Biochemist: The target's very last residue, an arginine, lies in the binding site of this nanobody. The target is the protein component of ribonuclease P from Actinomycetes: MLLPRVNRLRSSDEIREVVNKGKRISSKLATLHYLPAETNRFAIVVSKAVGGAVVRNQVKRRLRAVLSGQTTHSPSISGVVRVRPGANRMSYQQVDSQIVEILEQIR

The starting nanobody, numbered sequentially like the target, is: EVQLVESGGGLVQAGGSLRLFCAASGFTVSDYWTAWLRQAPGKRREWVALIWSDGSTYYADSVKDRFTISRDNAKNTVSLQMNSLKPEDTAIYFCARIGTGGTILWGQGTQVTVSS

Predicted starting complex, target first:
């Protein structure tokens, strides 16, 4: 089965630059760090406090699905989404609303 | 028509200064993020400076403390003051508007050449 994928920010140097120099927006779900980019690319960082590897990967997959549905409404960015503990206990709708809340603050 | 037009490029001696201008038409420049990028021959386009809609700024490490981005809302322009120019600053400089929906509006570019 093919699933849609959010474009990935993969370089550790790029991730560090976004975290160190980018703007920040926080919600109950996550903190977004971002810089402008020619195309939307995201890295999703899930701490071990969220759960084991299977749980963390499930959270990442859900966030990528939500982001792919929402990024057409925001400026083009390189973003690092740092997921807070407790994200694994949120419903899809709660995750979606939190992402919308974050993206609406990108100005 | 929505567009960006760059001006102010040219030839300058190393150590000199230039000021680039980016004139926006068809939209209000302060509603968007505006950036300067540059591309030297054989190299990838790189981000030089950015001004967010709230007026905060970002600079690449290679130009920090030498270049200053600013916005004139009355004239609907963004400018880049480039001081202490080096030969490695030689490039085509592009003004870009970063907008919603993942679109970027590009200017045509202006050549900057820094001779030793």
């Amino acid at each position: 089965m093919l699933l849609p994928r959010v474009n990935r920010l993969r370089s550790s140097d790029e991730i560090r630059e976004v975290v160190n120099k980018g703007k920040r927006i926080s919600s109950k779900l996550a903190t977004l760090h971002y810089l402008p980019a020619e195309t939307n690319r995201f890295a999703i960082v899930v701490s071990k406090a969220v759960g084991g590897a299977v749980v963390r990967n499930q959270v990442k997959r859900r966030l990528r699905a939500v982001l792919s549905g929402q990024t057409t409404h925001s400026p083009s960015i390189s973003g690092v989404v740092r997921v807070r503990p407790g994200a694994n206990r949120m419903s899809y709708q709660q995750v979606d609303s939190q992402i919308v809340e974050i993206l609406e603050q990108i100005r | 028509e929505v567009q960006l037009v760059e001006s102010g490029g040219g030839l300058v001696q190393a150590g000199g200064s230039l000021r680039l201008f980016c004139a926006a038409s068809g939209f209000t420049v302060s509603d968007y993020w505006t950036a300067w990028l540059r591309q030297a021959p054989g190299k990838r386009r790189e981000w030089v400076a950015l001004i967010w809609s709230d007026g905060s700024t970002y600079y690449a490490d290679s130009v920090k403390d030498r270049f200053t981005i600013s916005r004139d809302n009355a004239k609907n322009t963004v400018s880049l003051q480039m001081n202490s120019l080096k030969p490695e600053d030689t490039a085509i400089y592009f003004c870009a508007r970063i907008g919603t929906g993942g679109t970027i509006l590009w200017g045509q570019g202006t050549q900057v050449t820094v001779s030793s």

Structural biologist: All structures and outcomes here are computed, from scoring predicted interfaces, and none is measured. The nanobody's Trp33 lies against that arginine, Arg107, and the target's Pro36 and Pro75. Each mutant is built on and compared with the working design, the best so far.

Biochemist: What about isoleucine 98 to lysine with glycine 102 to glutamine?

Structural biologist: That is predicted to be strongly deleterious. Both CDR3 residues originally graze the target around Ser76. The mutant has no reliable modelled placement, so its contacts cannot explain the loss.

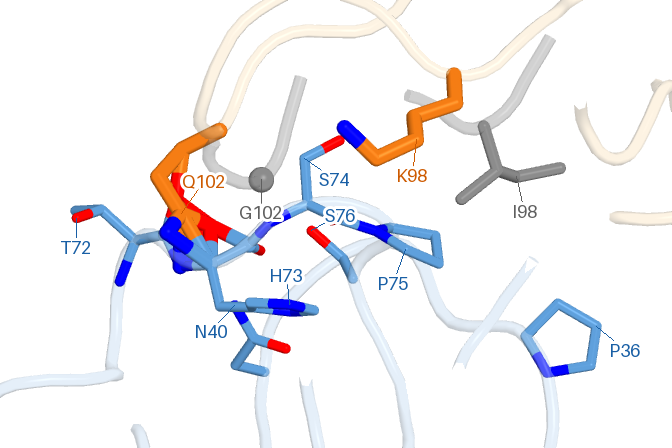
Isoleucine 98 to lysine and glycine 102 to glutamine near target Pro75 and Ser76, with old side chains gray, new ones orange and target residues blue. Dashes in these pictures mark polar contacts in a single prediction; a bond that most other predictions lack is treated as absent in the text.

Biochemist: Serine 53 to threonine, with isoleucine 98 to tyrosine?

Structural biologist: The pair is predicted to be neutral. Tyr98 reaches target Pro36 and Ala37, perhaps offsetting losses: CDR2 position 53 drops its hydrogen bond to the target's Arg107 backbone, and framework Arg45 its salt bridge to target Glu38.

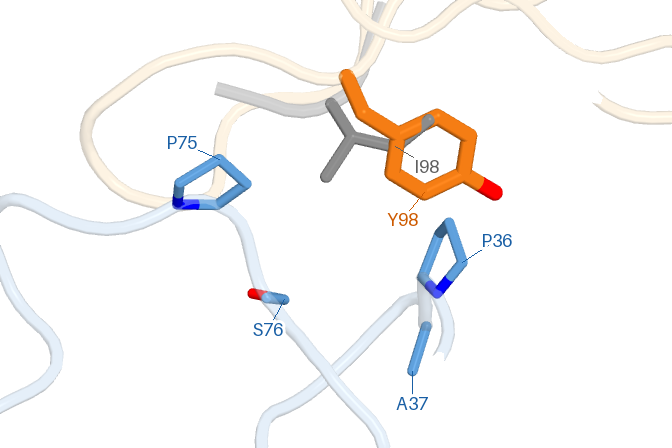
Isoleucine 98 to tyrosine beside target Pro36 and Ala37.

Biochemist: In CDR2, tyrosine 58 to arginine and tyrosine 59 to tryptophan?

Structural biologist: The score is about level. Position 58 gives up target Glu17 and Leu35 for a hydrogen bond to the Lys21 backbone. Trp59's backbone also bonds to that lysine, while the nanobody's Arg45 loses its salt bridge.

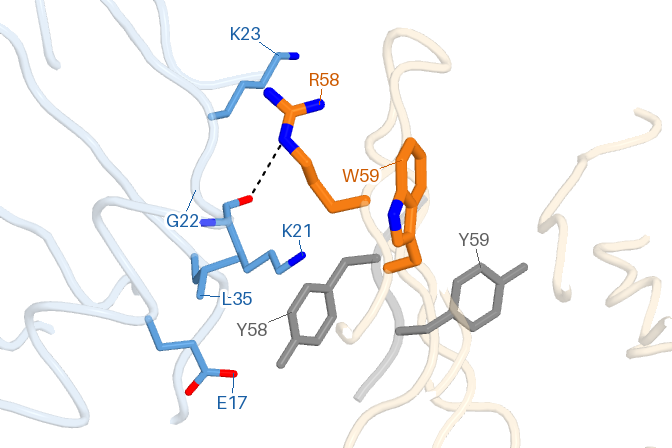
Tyrosine 58 to arginine and tyrosine 59 to tryptophan near target Glu17, Lys21 and Leu35.

Biochemist: Glycine 102 to histidine and isoleucine 104 to lysine?

Structural biologist: This mutant is predicted to bind far more weakly. In CDR3, Lys104 keeps isoleucine's contact with target Glu38 and adds a hydrogen bond to its backbone, while His102 only brushes Glu38 and Thr39. These contacts don't explain the drop.

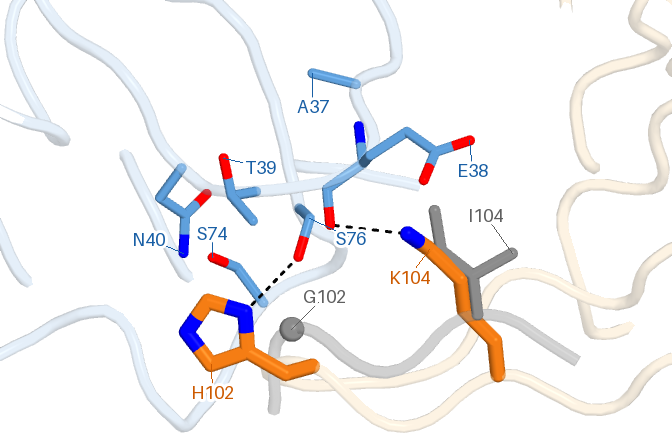
Glycine 102 to histidine and isoleucine 104 to lysine near target Glu38 and Thr39.

Biochemist: Leucine 50 to phenylalanine, plus isoleucine 98 to glycine?

Structural biologist: It is far inferior by the score, and its placement is uncertain. CDR2's Leu50 normally rests on target Pro36. A ring might crowd that spot, or glycine might loosen CDR3.

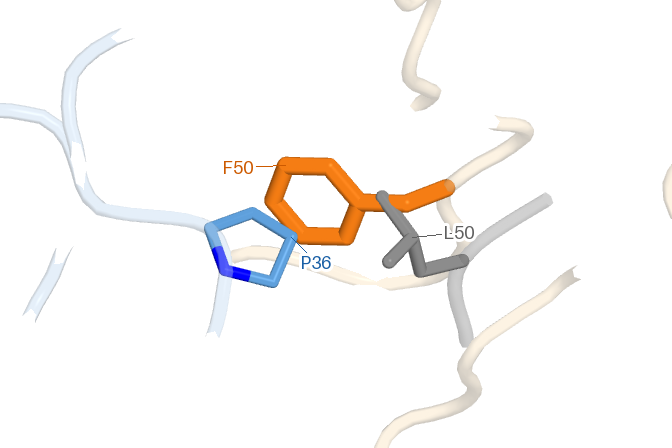
Leucine 50 to phenylalanine beside target Pro36.

Biochemist: Serine 53 to valine and tyrosine 59 to lysine?

Structural biologist: Predicted binding is essentially unchanged. Valine replaces the hydrogen bond to target Arg107 with nonpolar contact, and position 59 still just skims target Lys21.

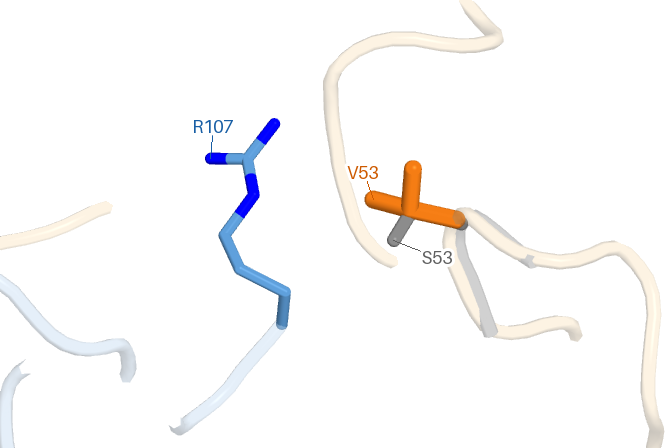
Serine 53 to valine beside target Arg107.

Biochemist: Aspartate 31 to arginine, serine 53 to threonine and threonine 57 to leucine?

Structural biologist: Together they are predicted to be beneficial, and all enter the working design. The contacts offer no reason: positions 31 in CDR1 and 57 in CDR2 make no consistent contact before or after, and Thr53 loses serine's hydrogen bond.

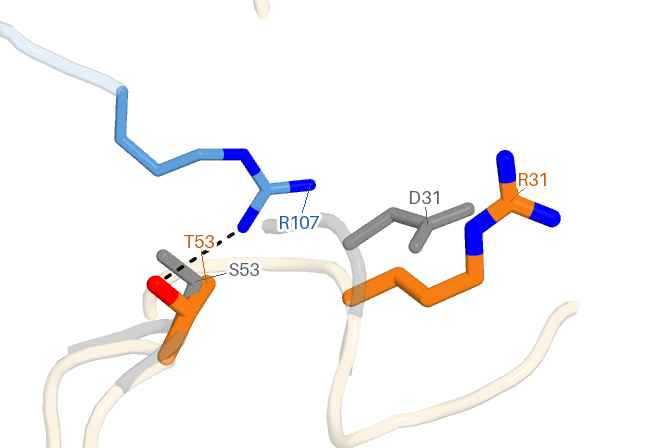
Serine 53 to threonine and aspartate 31 to arginine, shown with target Arg107.

Biochemist: Tyrosine 59 to glutamine and threonine 100 to serine?

Structural biologist: That is predicted to be neutral. Position 59 now bonds to target Lys21 through its backbone, which glutamine does equally well. In CDR3, the smaller Ser100 loosens threonine's contact with target His73 and Ser74.

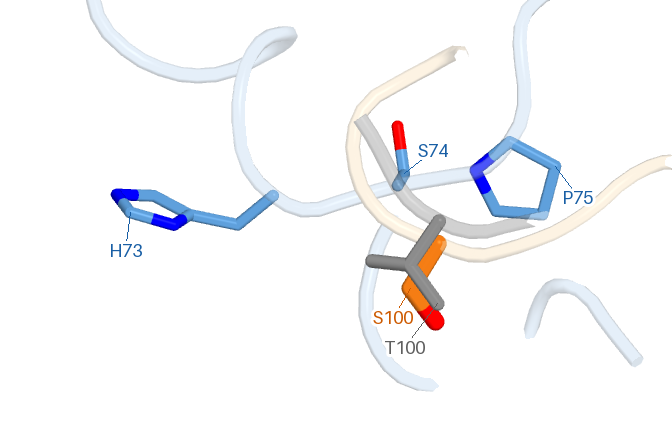
Threonine 100 to serine near target His73, Ser74 and Pro75.

Biochemist: Arginine 31 to glutamate, with threonine 53 to serine?

Structural biologist: The score hardly moves. Position 31 stays off the target with either charge, and Ser53 doesn't regain its hydrogen bond. This hints that Leu57 underlies the earlier gain, though no mutant tests it alone.

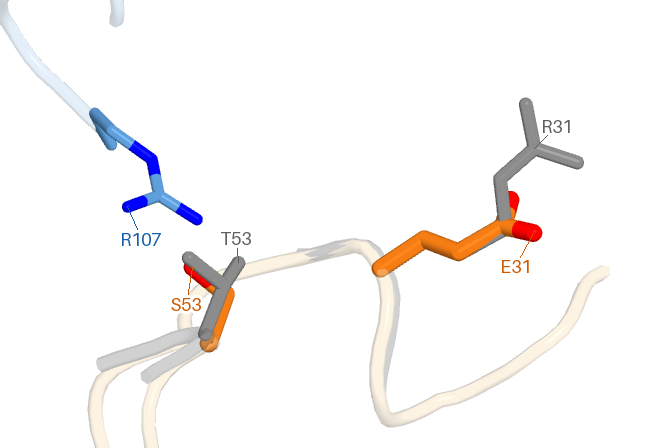
Threonine 53 to serine and arginine 31 to glutamate, shown with target Arg107.

Biochemist: Threonine 34 to isoleucine and threonine 100 to arginine?

Structural biologist: This mutant is predicted to bind more tightly and becomes the working design. CDR1 position 34 has no regular contact either way. Where threonine simply leans on the target's His73 and Ser74, Arg100 lies along Ser74 and Pro75 and hydrogen bonds to the His73 and Ile106 backbones. Its long reach and hydrogen-bond donors plausibly suit exposed carbonyls, though Ile34 may contribute.

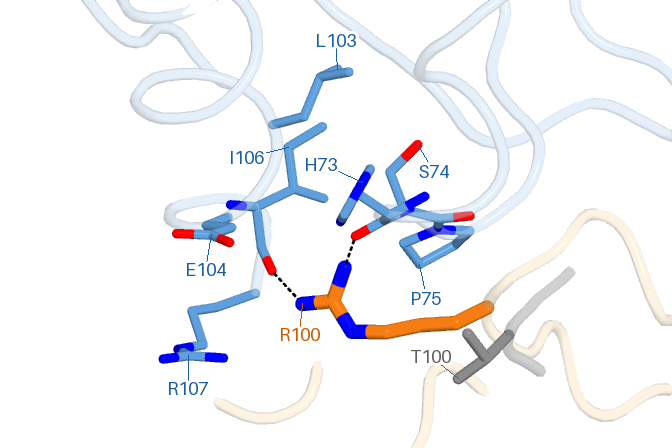
Threonine 100 to arginine among target His73, Ser74, Pro75 and Ile106.

Biochemist: Tyrosine 58 to lysine and glycine 102 to arginine?

Structural biologist: They are predicted to be severely deleterious, leaving no trustworthy pose. The tyrosine's contacts with target Glu17, Lys21 and Leu35 could matter, but arginine there is tolerated in an earlier mutant. Suspicion falls on position 102, since every mutant replacing that glycine fares badly, always alongside another change.

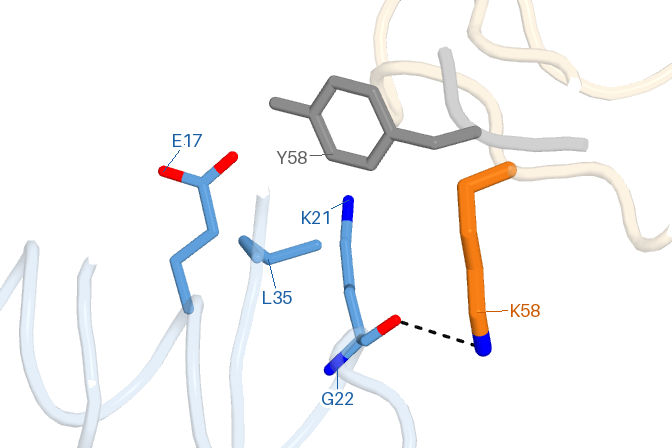
Tyrosine 58 to lysine near target Glu17, Lys21 and Leu35.

Biochemist: Tryptophan 33 to aspartate, tyrosine 58 to glutamine and glycine 99 to tyrosine?

Structural biologist: Binding is predicted to be much weaker, and the mutant cannot be placed reliably. CDR1's Trp33 spans the target's Tyr34, Pro36, Pro75, Ile77, Ile106 and Arg107. A small, charged aspartate is unlikely to cover that largely nonpolar patch, though the other changes may also hurt.

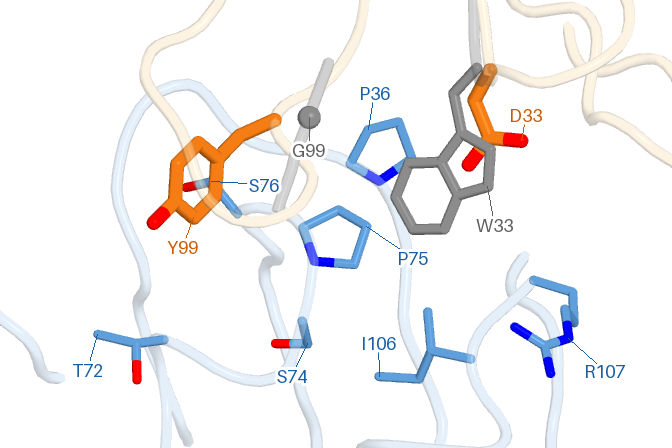
Tryptophan 33 to aspartate and glycine 99 to tyrosine, overlaid on the earlier design's pose near target Pro36, Pro75 and Arg107.

Biochemist: Serine 56 to tyrosine and glycine 101 to phenylalanine?

Structural biologist: It is inferior by the score. In CDR2, Tyr56 trades serine's hydrogen bond to target Lys23 for one to the Lys21 backbone. In CDR3, Phe101 keeps the backbone bond to target Ser74 and adds contact with Thr72 and His73. Neighbouring Arg100, however, loses its bond to target Ile106, which may be the cost.

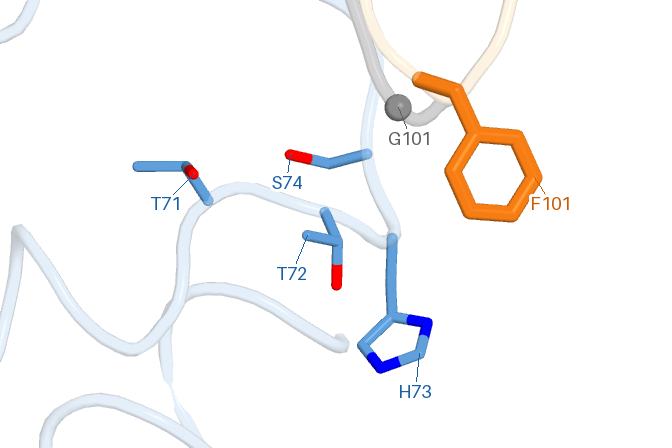
Glycine 101 to phenylalanine beside target Thr72, His73 and Ser74.

Biochemist: Tryptophan 52 to tyrosine and glycine 99 to glutamine?

Structural biologist: That is superior by the score, and both join the working design. In CDR2, the smaller ring keeps target Lys23 but leaves Tyr34, Leu35 and Pro36. CDR3's Gln99, like glycine, only grazes the target's Ser74 to Ser76 loop. The gain may be indirect: framework Leu37 now meets target Glu38 and Arg100 meets target Glu104, although Tyr58 loses its hydrogen bond.

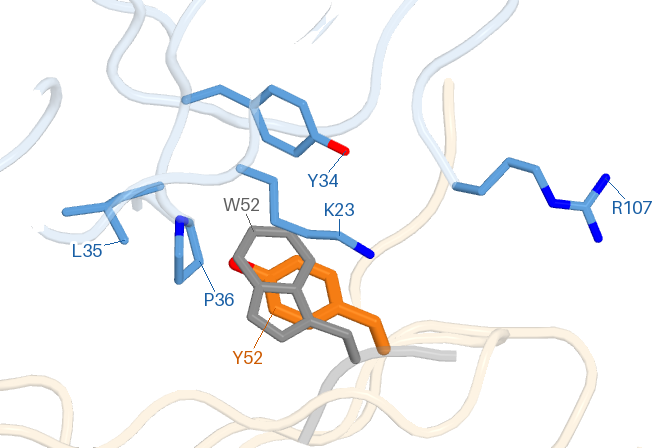
Tryptophan 52 to tyrosine near target Lys23, Tyr34, Leu35 and Pro36.

Biochemist: Tyrosine 52 to arginine and threonine 53 to glutamine?

Structural biologist: Much weaker binding is predicted. Arg52 puts positive charge beside target Lys23, and Arg100 now sits near target Arg107, so repulsion is a likely cause. Trp33 also loses its hydrogen bond to that arginine's backbone, while position 53 remains peripheral.

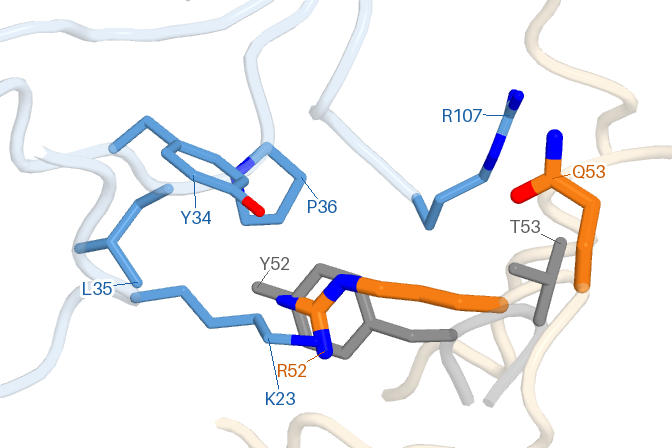
Tyrosine 52 to arginine and threonine 53 to glutamine near target Lys23 and Arg107.

Biochemist: Tyrosine 52 to tryptophan and arginine 100 to leucine?

Structural biologist: The pair is predicted to be deleterious. Tryptophan recovers its wider contacts. Leu100 touches target Pro75 and Ile106, but its side chain cannot replace arginine's hydrogen bonds to the backbones of His73, Leu103, Glu104 and Ile106, which probably matters.

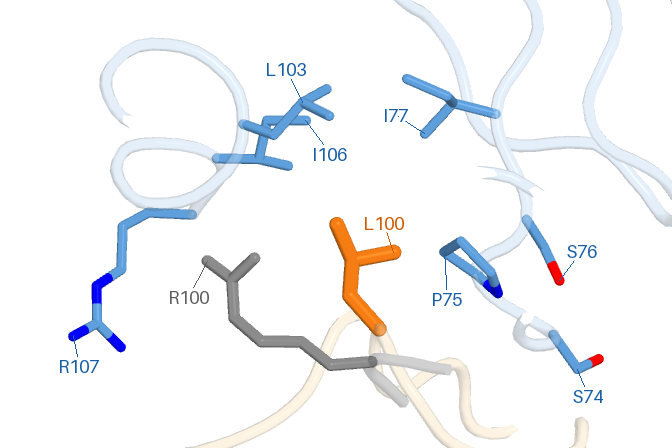
Arginine 100 to leucine near target Pro75, Leu103 and Ile106.

Biochemist: Isoleucine 98 to valine, arginine 100 to threonine and isoleucine 104 to histidine?

Structural biologist: This mutant is far inferior by the score. Val98 retains contact with target Pro75, but Thr100 lacks arginine's bonds, and His104 swaps contact with target Glu38 for a bond to the Ala37 backbone. Gly101's bond to target Ser74 also goes, so the loss may be shared.

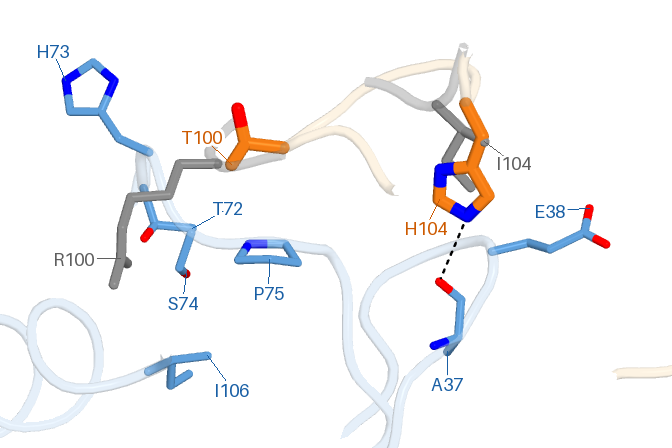
Arginine 100 to threonine and isoleucine 104 to histidine near target Glu38, His73 and Pro75.

Biochemist: Which design is best overall?

Structural biologist: The one carrying Arg31, Ile34, Tyr52, Thr53, Leu57, Gln99 and Arg100. It is predicted to bind far more tightly than the start, with a confidently modelled interface: EVQLVESGGGLVQAGGSLRLFCAASGFTVSRYWIAWLRQAPGKRREWVALIYTDGSLYYADSVKDRFTISRDNAKNTVSLQMNSLKPEDTAIYFCARIQRGGTILWGQGTQVTVSS

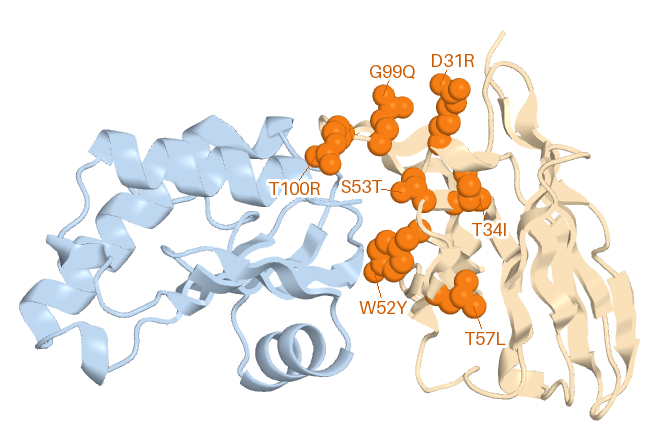
The final complex, with the target pale blue, the nanobody pale orange and side chains differing from the start as orange spheres.

Biochemist: What does this target want from a binder?

Structural biologist: The predictions favor a large aromatic at 33 for the patch between the target's prolines, with Leu50 and Trp47 against its Pro36. They favor arginine at 100 to reach the backbone near the target's C-terminus, and glycines at 101 and 102, whose backbones bond to its Thr72 to Ser76 stretch. The target's Lys23 is met by the nanobody's Tyr52, Asp54 and Ser56, its Lys21 by Asp61, and its Glu38 by Arg45 and Ile104. Positions 31, 53 and 59 look tolerant. Since changes come in groups, the warnings are inferences: avoid positive charge at 52, bulk at 101 or 102, and giving up Trp33 or Arg100.